# Reshaping a minibinder's interface with profilin-4-like

The target is a metazoan profilin-4-like protein.

Target sequence: MNHLQSLLQDGLISTSHVEHAAIIRRKDSSLRASSVGFMLDPEELSCIVKFFREPTLLRSEGFHLTSTNQEYHCLRSDKNSIYARVEGGNEGGVIIVKTNTLVIIATYANNMYPSICVEAVENLADYFRDKAK

Starting minibinder: NKEELIERIKELIREIKEYIEELKEILEKAVKKGKIDPDFEIDIAFPIQSLRRLIKELIEVIKKLKEINQ

The two are predicted to dock like this:
Amino acid sequence: MNHLQSLLQDGLISTSHVEHAAIIRRKDSSLRASSVGFMLDPEELSCIVKFFREPTLLRSEGFHLTSTNQEYHCLRSDKNSIYARVEGGNEGGVIIVKTNTLVIIATYANNMYPSICVEAVENLADYFRDKAK
Amino acid sequence: NKEELIERIKELIREIKEYIEELKEILEKAVKKGKIDPDFEIDIAFPIQSLRRLIKELIEVIKKLKEINQ
């Protein structure tokens, strides 16, 4: 198990409030780590990284994840973070956070606490930012 | 250098004030409505996480200024 897979498991999945998670390299949109059962095709990887370059696209169109079969709309975003929720009555969502070199994406299901998911993802992003120093 | 660090502190103060005001507005809206909407948890979490990031950076900048003054 590579180092990024271990961090993803220990920092995100182990909280029990992260359904799926992945770590993507910003430079080339490549998948560096992914939780079991979370499949991201090249188009999805490219879109996720692109959201930070073209934020109006995400705000106006939302996006779909095949692995969850859910459509998400953005609630909050800035240059570092995107918090989005499942459209309709489902209470799930997705948290996307970037660092200088990586993008972390995590989903939470309708029986999970989004605040715990958010904290876990943001803490992992801070860990990567601190290591880059 | 020292000038760059001071300028960053000024920027951090401005950003922190903006997120505090945003948090205040979200809380006041919830009080006015007398209930918590489904989006409330995410709406609160965003500025809280942003403030955490900014405060962490402020501490680091202060440390660097202390090192320069020694």
């Amino acid at each position: 198990m590579n180092h990024l897979q271990s961090l993803l498991q220990d920092g995100l999945i182990s909280t029990s409030h992260v359904e799926h998670a992945a770590i993507i390299r910003r430079k080339d949109s490549s998948l560096r780590a992914s939780s079991v059962g979370f499949m991201l095709d090249p188009e999805e990887l490219s879109c996720i990284v692109k959201f930070f370059r073209e934020p109006t696209l995400l705000r106006s169109e939302g996006f779909h994840l095949t692995s969850t079969n859910q459509e998400y709309h953005c609630l909050r975003s800035d240059k570092n973070s995107i918090y989005a929720r499942v459209e309709g009555g489902n209470e799930g969502g997705v948290i996307i956070v970037k660092t200088n070199t990586l993008v972390i994406i995590a989903t939470y299901a309708n029986n999970m606490y989004p605040s715990i998911c958010v904290e876990a993802v943001e803490n992992l992003a801070d860990y990567f930012r601190d290591k880059a120093k | 250098n020292k000038e760059e660090l001071i300028e960053r502190i000024k920027e951090l103060i401005r950003e922190i004030k903006e997120y505090i005001e945003e948090l205040k507005e979200i809380l006041e809206k919830a009080v006015k409505k007398g209930k918590i909407d489904p989006d409330f948890e995410i709406d609160i979490a965003f500025p809280i996480q942003s403030l955490r990031r900014l405060i962490k950076e402020l501490i680091e900048v202060i440390k660097k200024l202390k090192e320069i003054n020694q």

Every structure and every effect on binding described here is computed rather than measured.

## Along the target's strands

The first variant carries D43N/P47D, both in the binder's second helix. Asp43 hydrogen-bonds through its backbone to target Arg76, which Pro47 only grazes. Predicted affinity increases, and this variant becomes the running best. Asn43 now hydrogen-bonds to target Arg76, and Asp47 forms a salt bridge with it. Better pairing with this arginine probably helps, though neither mutation can be credited alone.

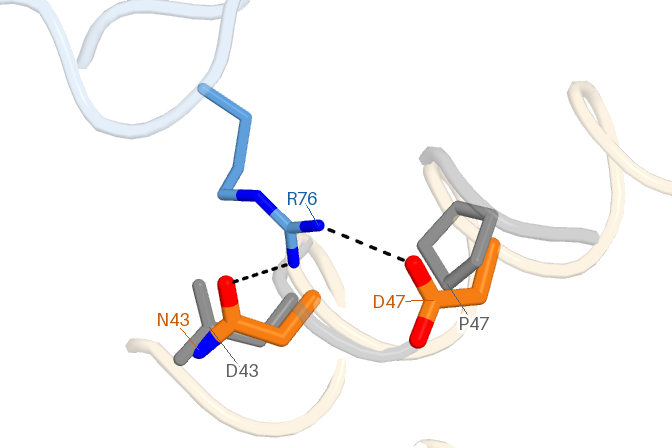
D43N/P47D beside target Arg76, with old side chains in gray, new ones in orange and target residues in blue. Here and below, any dashes link polar atoms that lie close in one sampled model; the text goes by what most predictions agree on, which may be fewer bonds.

Next comes I42E/R52Q. Ile42 rests against target Leu75, Tyr83, Tyr108 and Pro114, while Arg52 just brushes target Asn123. The variant is predicted to bind far more weakly and is dropped. It yields no reliable bound structure, so its contacts are unknown. A plausible cause is the cost of burying a charged glutamate among hydrophobic side chains.

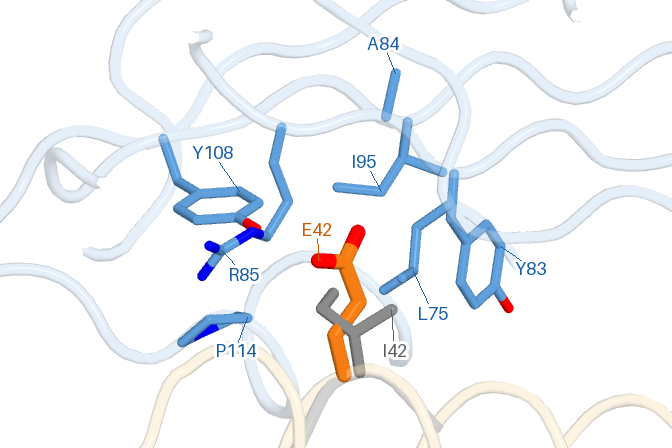
I42E among target residues including Leu75, Tyr83, Tyr108 and Pro114.

## The polar rim

E41S shortens a glutamate that lies against target Pro114 and Ser115 and hydrogen-bonds to the latter. Predicted affinity is about the same, so the running best keeps Glu41. Ser41 hardly reaches target Pro114, suggesting that the lost hydrogen bonds add little, as often happens where water competes for them.

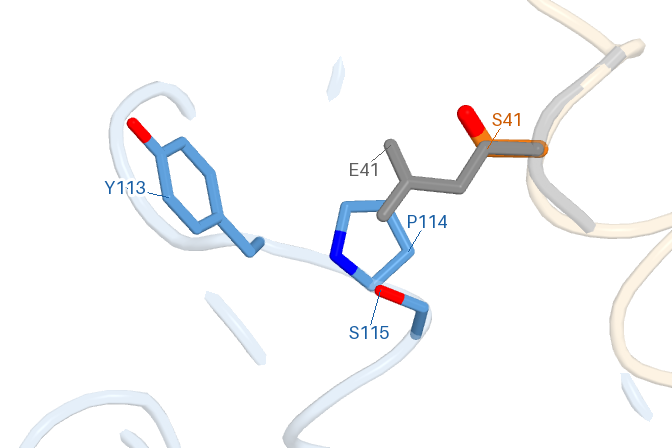
E41S near target Tyr113, Pro114 and Ser115.

R53S replaces an arginine that forms salt bridges with target Asp78 and Glu122. The modelled interaction holds roughly steady, and the mutation is not adopted. Ser53 has no lasting target contact, and binder Lys56 loses its bridge to target Asp130. These charge pairs may barely repay the cost of shedding water.

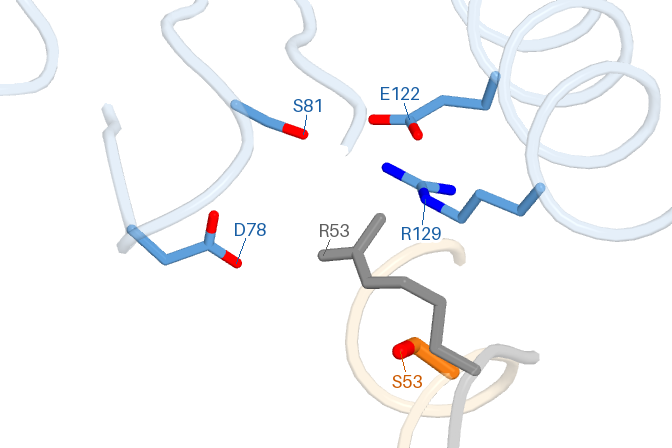
R53S with target Asp78, Ser81, Glu122 and Arg129.

N1G/Q49N changes the terminal Asn1, which has no stable target contact, and Gln49, which leans on target Val118 and Glu122. Predicted affinity hardly moves, and the running best stands. Gly1 remains unengaged, while the shorter Asn49 retains only target Glu122. New packing elsewhere, including binder Leu27 on target Ser115, may offset the loss.

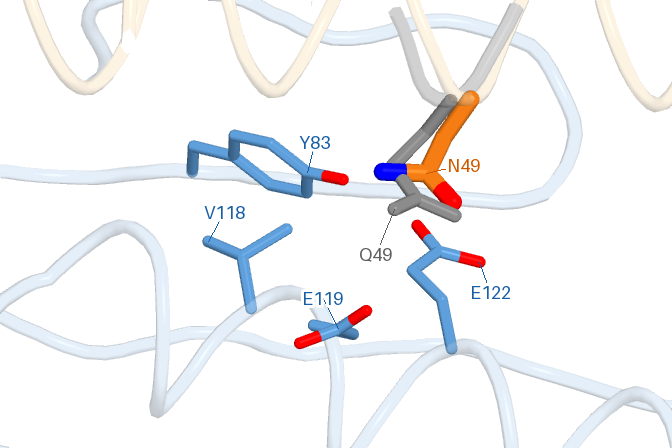
Q49N alongside target Tyr83, Val118, Glu119 and Glu122.

D39N neutralizes an aspartate that touches target Leu75 and forms a salt bridge with target Arg85. The variant is predicted to bind about as tightly, and Asp39 stays. Asn39 keeps both partners, with a hydrogen bond replacing the salt bridge, so the charge appears dispensable.

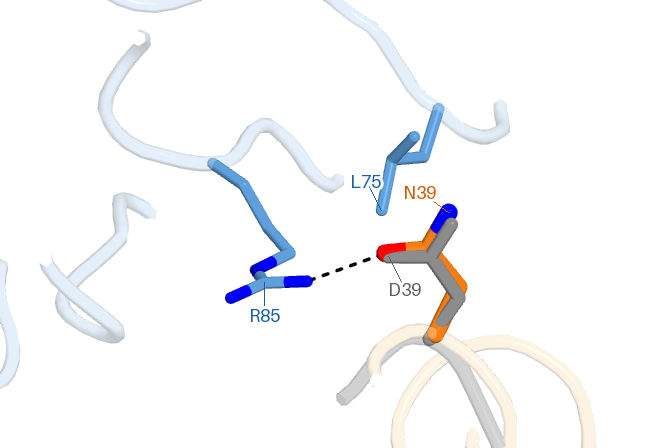
D39N next to target Leu75 and Arg85.

## The hydrophobic pocket and its surroundings

In P38R/I42L, the outgoing Pro38 touches target Glu91, and Ile42 occupies the pocket lined by target Leu75, Tyr83, Tyr108 and Pro114. The modelled interaction gets stronger, and both mutations enter the running best. Arg38 hydrogen-bonds to the backbone of target Val86, Gly88 and Asn90, while Leu42 keeps the pocket contacts except Tyr108. The new hydrogen bonds may outweigh repulsion between Arg38 and nearby target Arg85, although the leucine could also contribute.

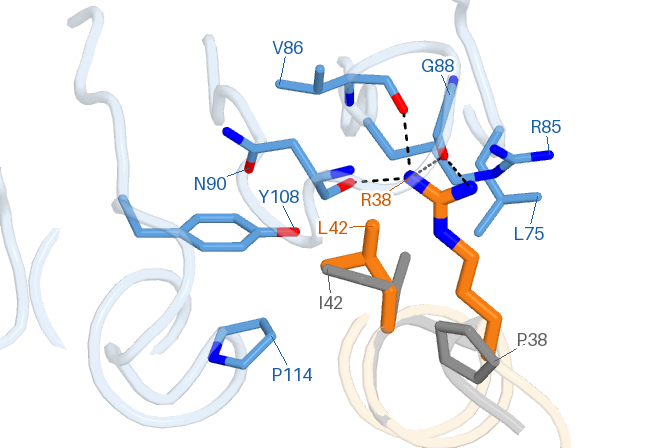
P38R/I42L with target residues including Leu75, Arg85, Val86, Gly88 and Asn90.

R52G/R53K alters neighboring arginines: Arg52 pairs with target Asp126, and Arg53 with target Asp78 and Glu122. Predicted affinity is essentially unchanged, and neither mutation is kept. Gly52 loses touch with the target, while Lys53 preserves its position's salt bridges and hydrogen-bonds to target Ser81. Either the Arg52 bridge matters little or the lysine compensates.

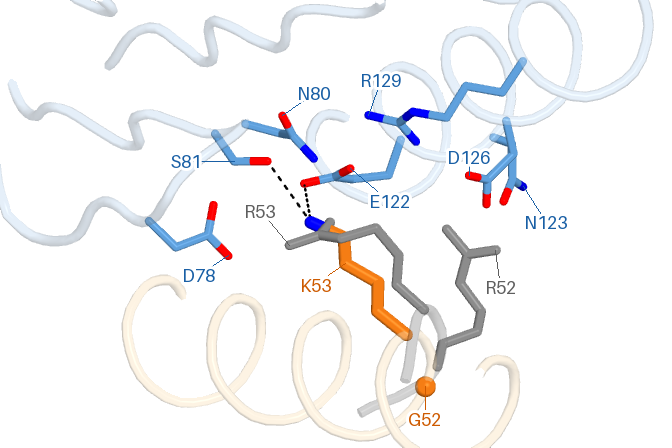
R52G/R53K facing target residues including Asp78, Ser81, Glu122 and Asp126.

L42F/A45I enlarges both Leu42, which contacts target Leu75, Tyr83 and Pro114, and Ala45, which touches target Val118. Predicted affinity decreases, leaving the running best in place. Phe42 additionally reaches target Ala84, Arg85, Ile95, Tyr108 and Val118, and Ile45 extends to target Pro114 and Ser115. The added contact could reflect crowding, but this pair cannot show which mutation is responsible.

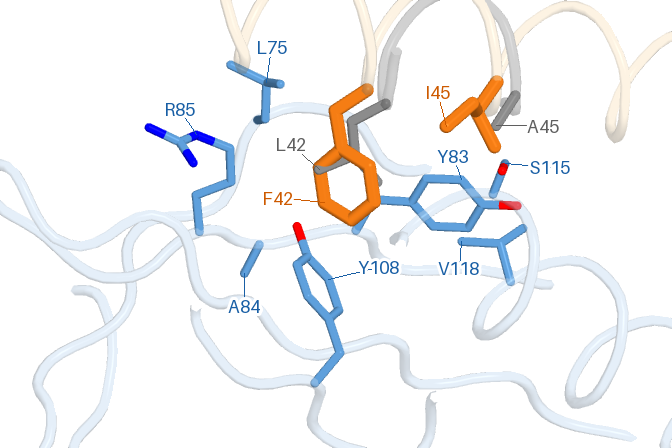
L42F/A45I amid target residues including Leu75, Tyr83, Tyr108, Ser115 and Val118.

D47F/Q49L puts hydrophobic side chains in place of Asp47, the salt-bridge partner of target Arg76, and Gln49, which lies on target Val118 and Glu122. The modelled interaction gets much weaker, and the variant is set aside. Phe47 finds no steady partner, and Leu49 meets target Tyr83 and Glu122. Target Arg76 also loses its bridge to binder Glu22, so leaving that arginine without these acidic partners is a likely cost. Leucine beside a target carboxylate may add to it.

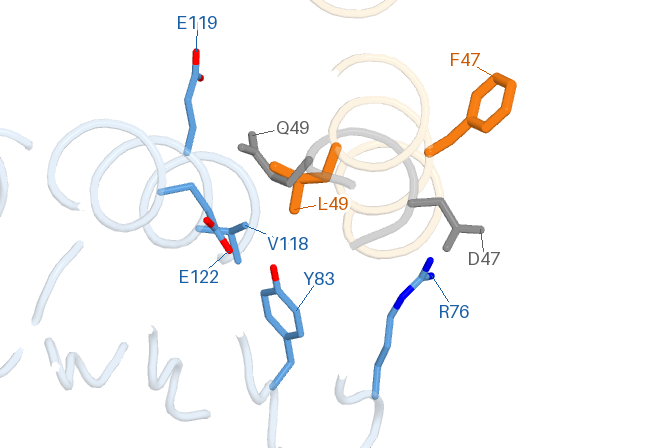
D47F/Q49L with target Arg76, Tyr83, Val118, Glu119 and Glu122.

F46L exchanges an aromatic ring that spans target Arg76, Ser77, Asp78 and Tyr83. This variant is predicted to bind more weakly, so Phe46 remains. Leu46 still meets target Arg76 and Tyr83 and picks up Val118, but it leaves Ser77 and Asp78. The broad, flat ring probably covers this strand surface better.

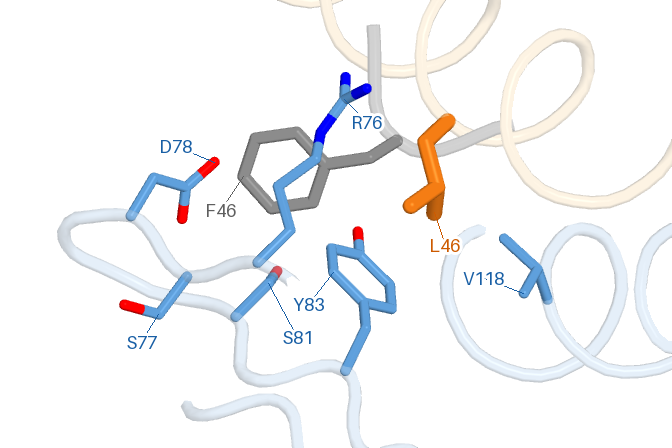
F46L against target Arg76, Ser77, Asp78, Ser81, Tyr83 and Val118.

L42F now appears alone, replacing the leucine that sits on target Leu75, Tyr83 and Pro114. Predicted affinity falls, and Leu42 is retained. Phe42 again reaches further, to target residues including Ile95 and Tyr108, while binder Asp39 and Asn43 lose their packing against target Arg85 and Arg76, respectively. Phenylalanine here is thus unfavorable by itself, perhaps because its bulk unseats its neighbors.

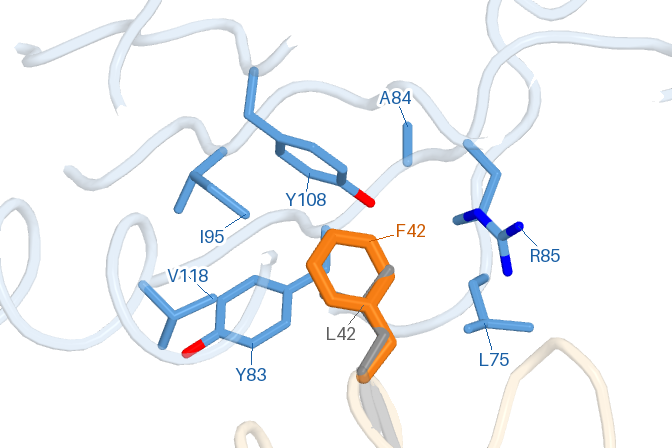
L42F surrounded by target residues including Leu75, Tyr83, Ile95 and Tyr108.

## Between the target's helix and strands

E41R/N43H changes Glu41, which contacts target Pro114 and Ser115, and Asn43, which hydrogen-bonds to target Arg76. The modelled interaction weakens, and the running best is unchanged. Arg41 only skims target Pro114, while His43 keeps the hydrogen bond and also touches target Leu75. Binder Leu42 loses contact with target Tyr83, hinting that one or both larger residues disturb the pocket's packing.

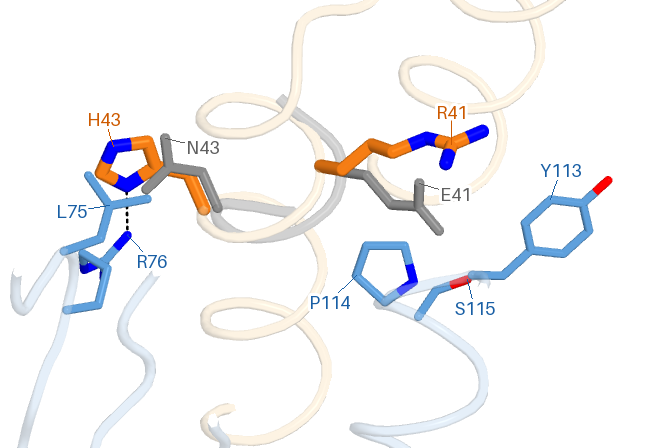
E41R/N43H near target Leu75, Arg76, Tyr113, Pro114 and Ser115.

A45L lengthens the alanine that touches target Val118. The variant is predicted to bind more tightly and becomes the running best. Leu45 covers Pro114, Ser115 and Val118 on the target's helix, and binder Leu42 and Phe46 gain contact with target Arg85 and Ser81, respectively. Leucine probably fills space that alanine leaves empty, outweighing the loss of polar contacts such as the bridge from binder Glu22 to target Arg76.

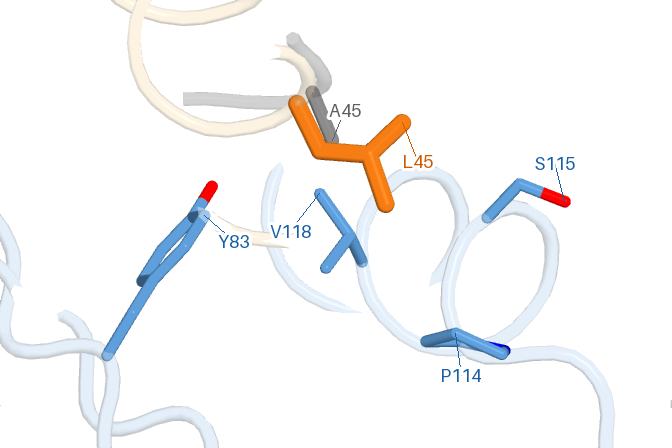
A45L beside target Tyr83, Pro114, Ser115 and Val118.

L42F/D47E alters Leu42, now against target Leu75, Tyr83 and Arg85, and Asp47, still paired with target Arg76. Predicted affinity decreases, so neither mutation is carried forward. Glu47 preserves the salt bridge, and Phe42 spreads through the pocket as before. Given its effect alone, the phenylalanine is the likelier cause.

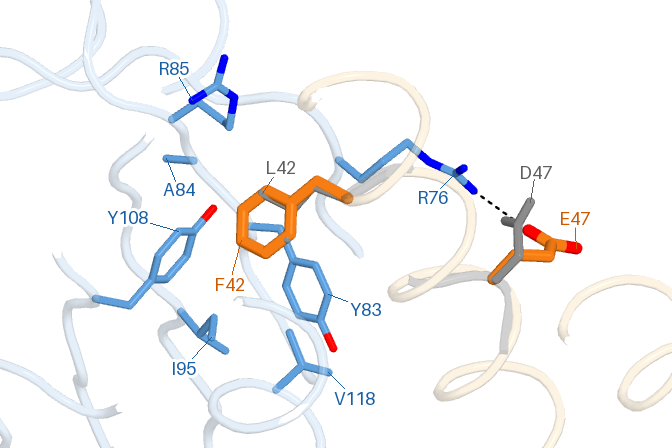
L42F/D47E with target residues including Arg76, Tyr83, Arg85, Ile95 and Tyr108.

E41I/L42M replaces Glu41, which now touches only target Pro114, and Leu42, in contact with target Leu75, Tyr83 and Arg85. The modelled interaction gets weaker, and the variant is discarded. Ile41 scarcely meets target Pro114, while Met42 keeps leucine's partners and adds target Ile95 and Tyr108. The contacts do not clearly explain the loss, though immobilizing a flexible methionine may carry a cost.

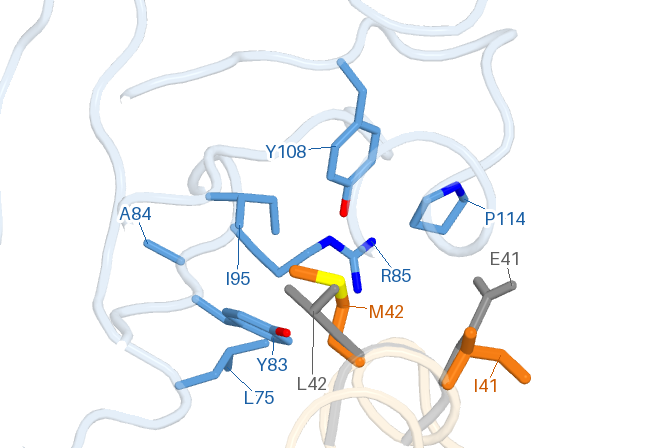
E41I/L42M among target residues including Leu75, Tyr83, Ile95, Tyr108 and Pro114.

## The whole interface

The overall best design carries P38R/I42L/D43N/A45L/P47D. It is predicted to bind far more tightly than the starting design, and its interface is modelled with confidence.

Final sequence: NKEELIERIKELIREIKEYIEELKEILEKAVKKGKIDRDFELNILFDIQSLRRLIKELIEVIKKLKEINQ

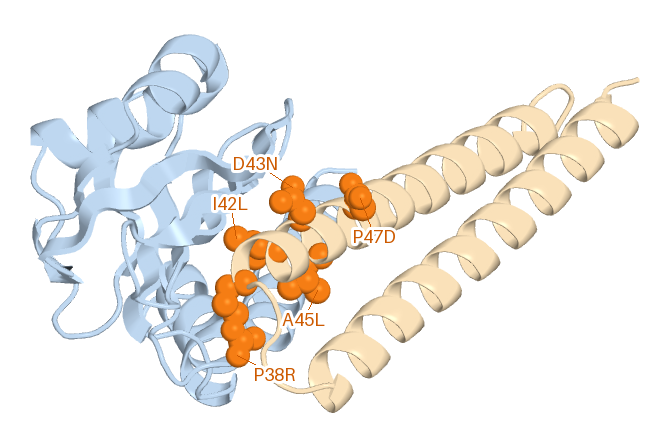
The final complex, with the target in pale blue, the binder in pale orange and side chains that differ from the start as orange spheres.

The predictions favor a binder whose second helix presents a closely fitted hydrophobic center: Leu42 against target Leu75 and Tyr83, Leu45 against target Pro114, Ser115 and Val118, and aromatic Phe46 across the target's strands. Around that center they favor Asn43 and Asp47 as polar and acidic partners for target Arg76, and Arg38, which ends up in a salt bridge with target Glu91. The gains at binder positions 38, 42, 43 and 47 come from paired mutations, so their individual shares are uncertain.

Binder positions 39, 41, 49, 52 and 53 tolerate the smaller or similar residues tried, with no clear predicted gain. The predictions argue against phenylalanine at 42 and leucine at 46. On the less direct evidence of paired mutations, they also disfavor an acid at 42, hydrophobic replacements at 47 and 49 together, E41R/N43H and E41I/L42M. For this target, a side chain's fit appears to matter more than how many residues it touches.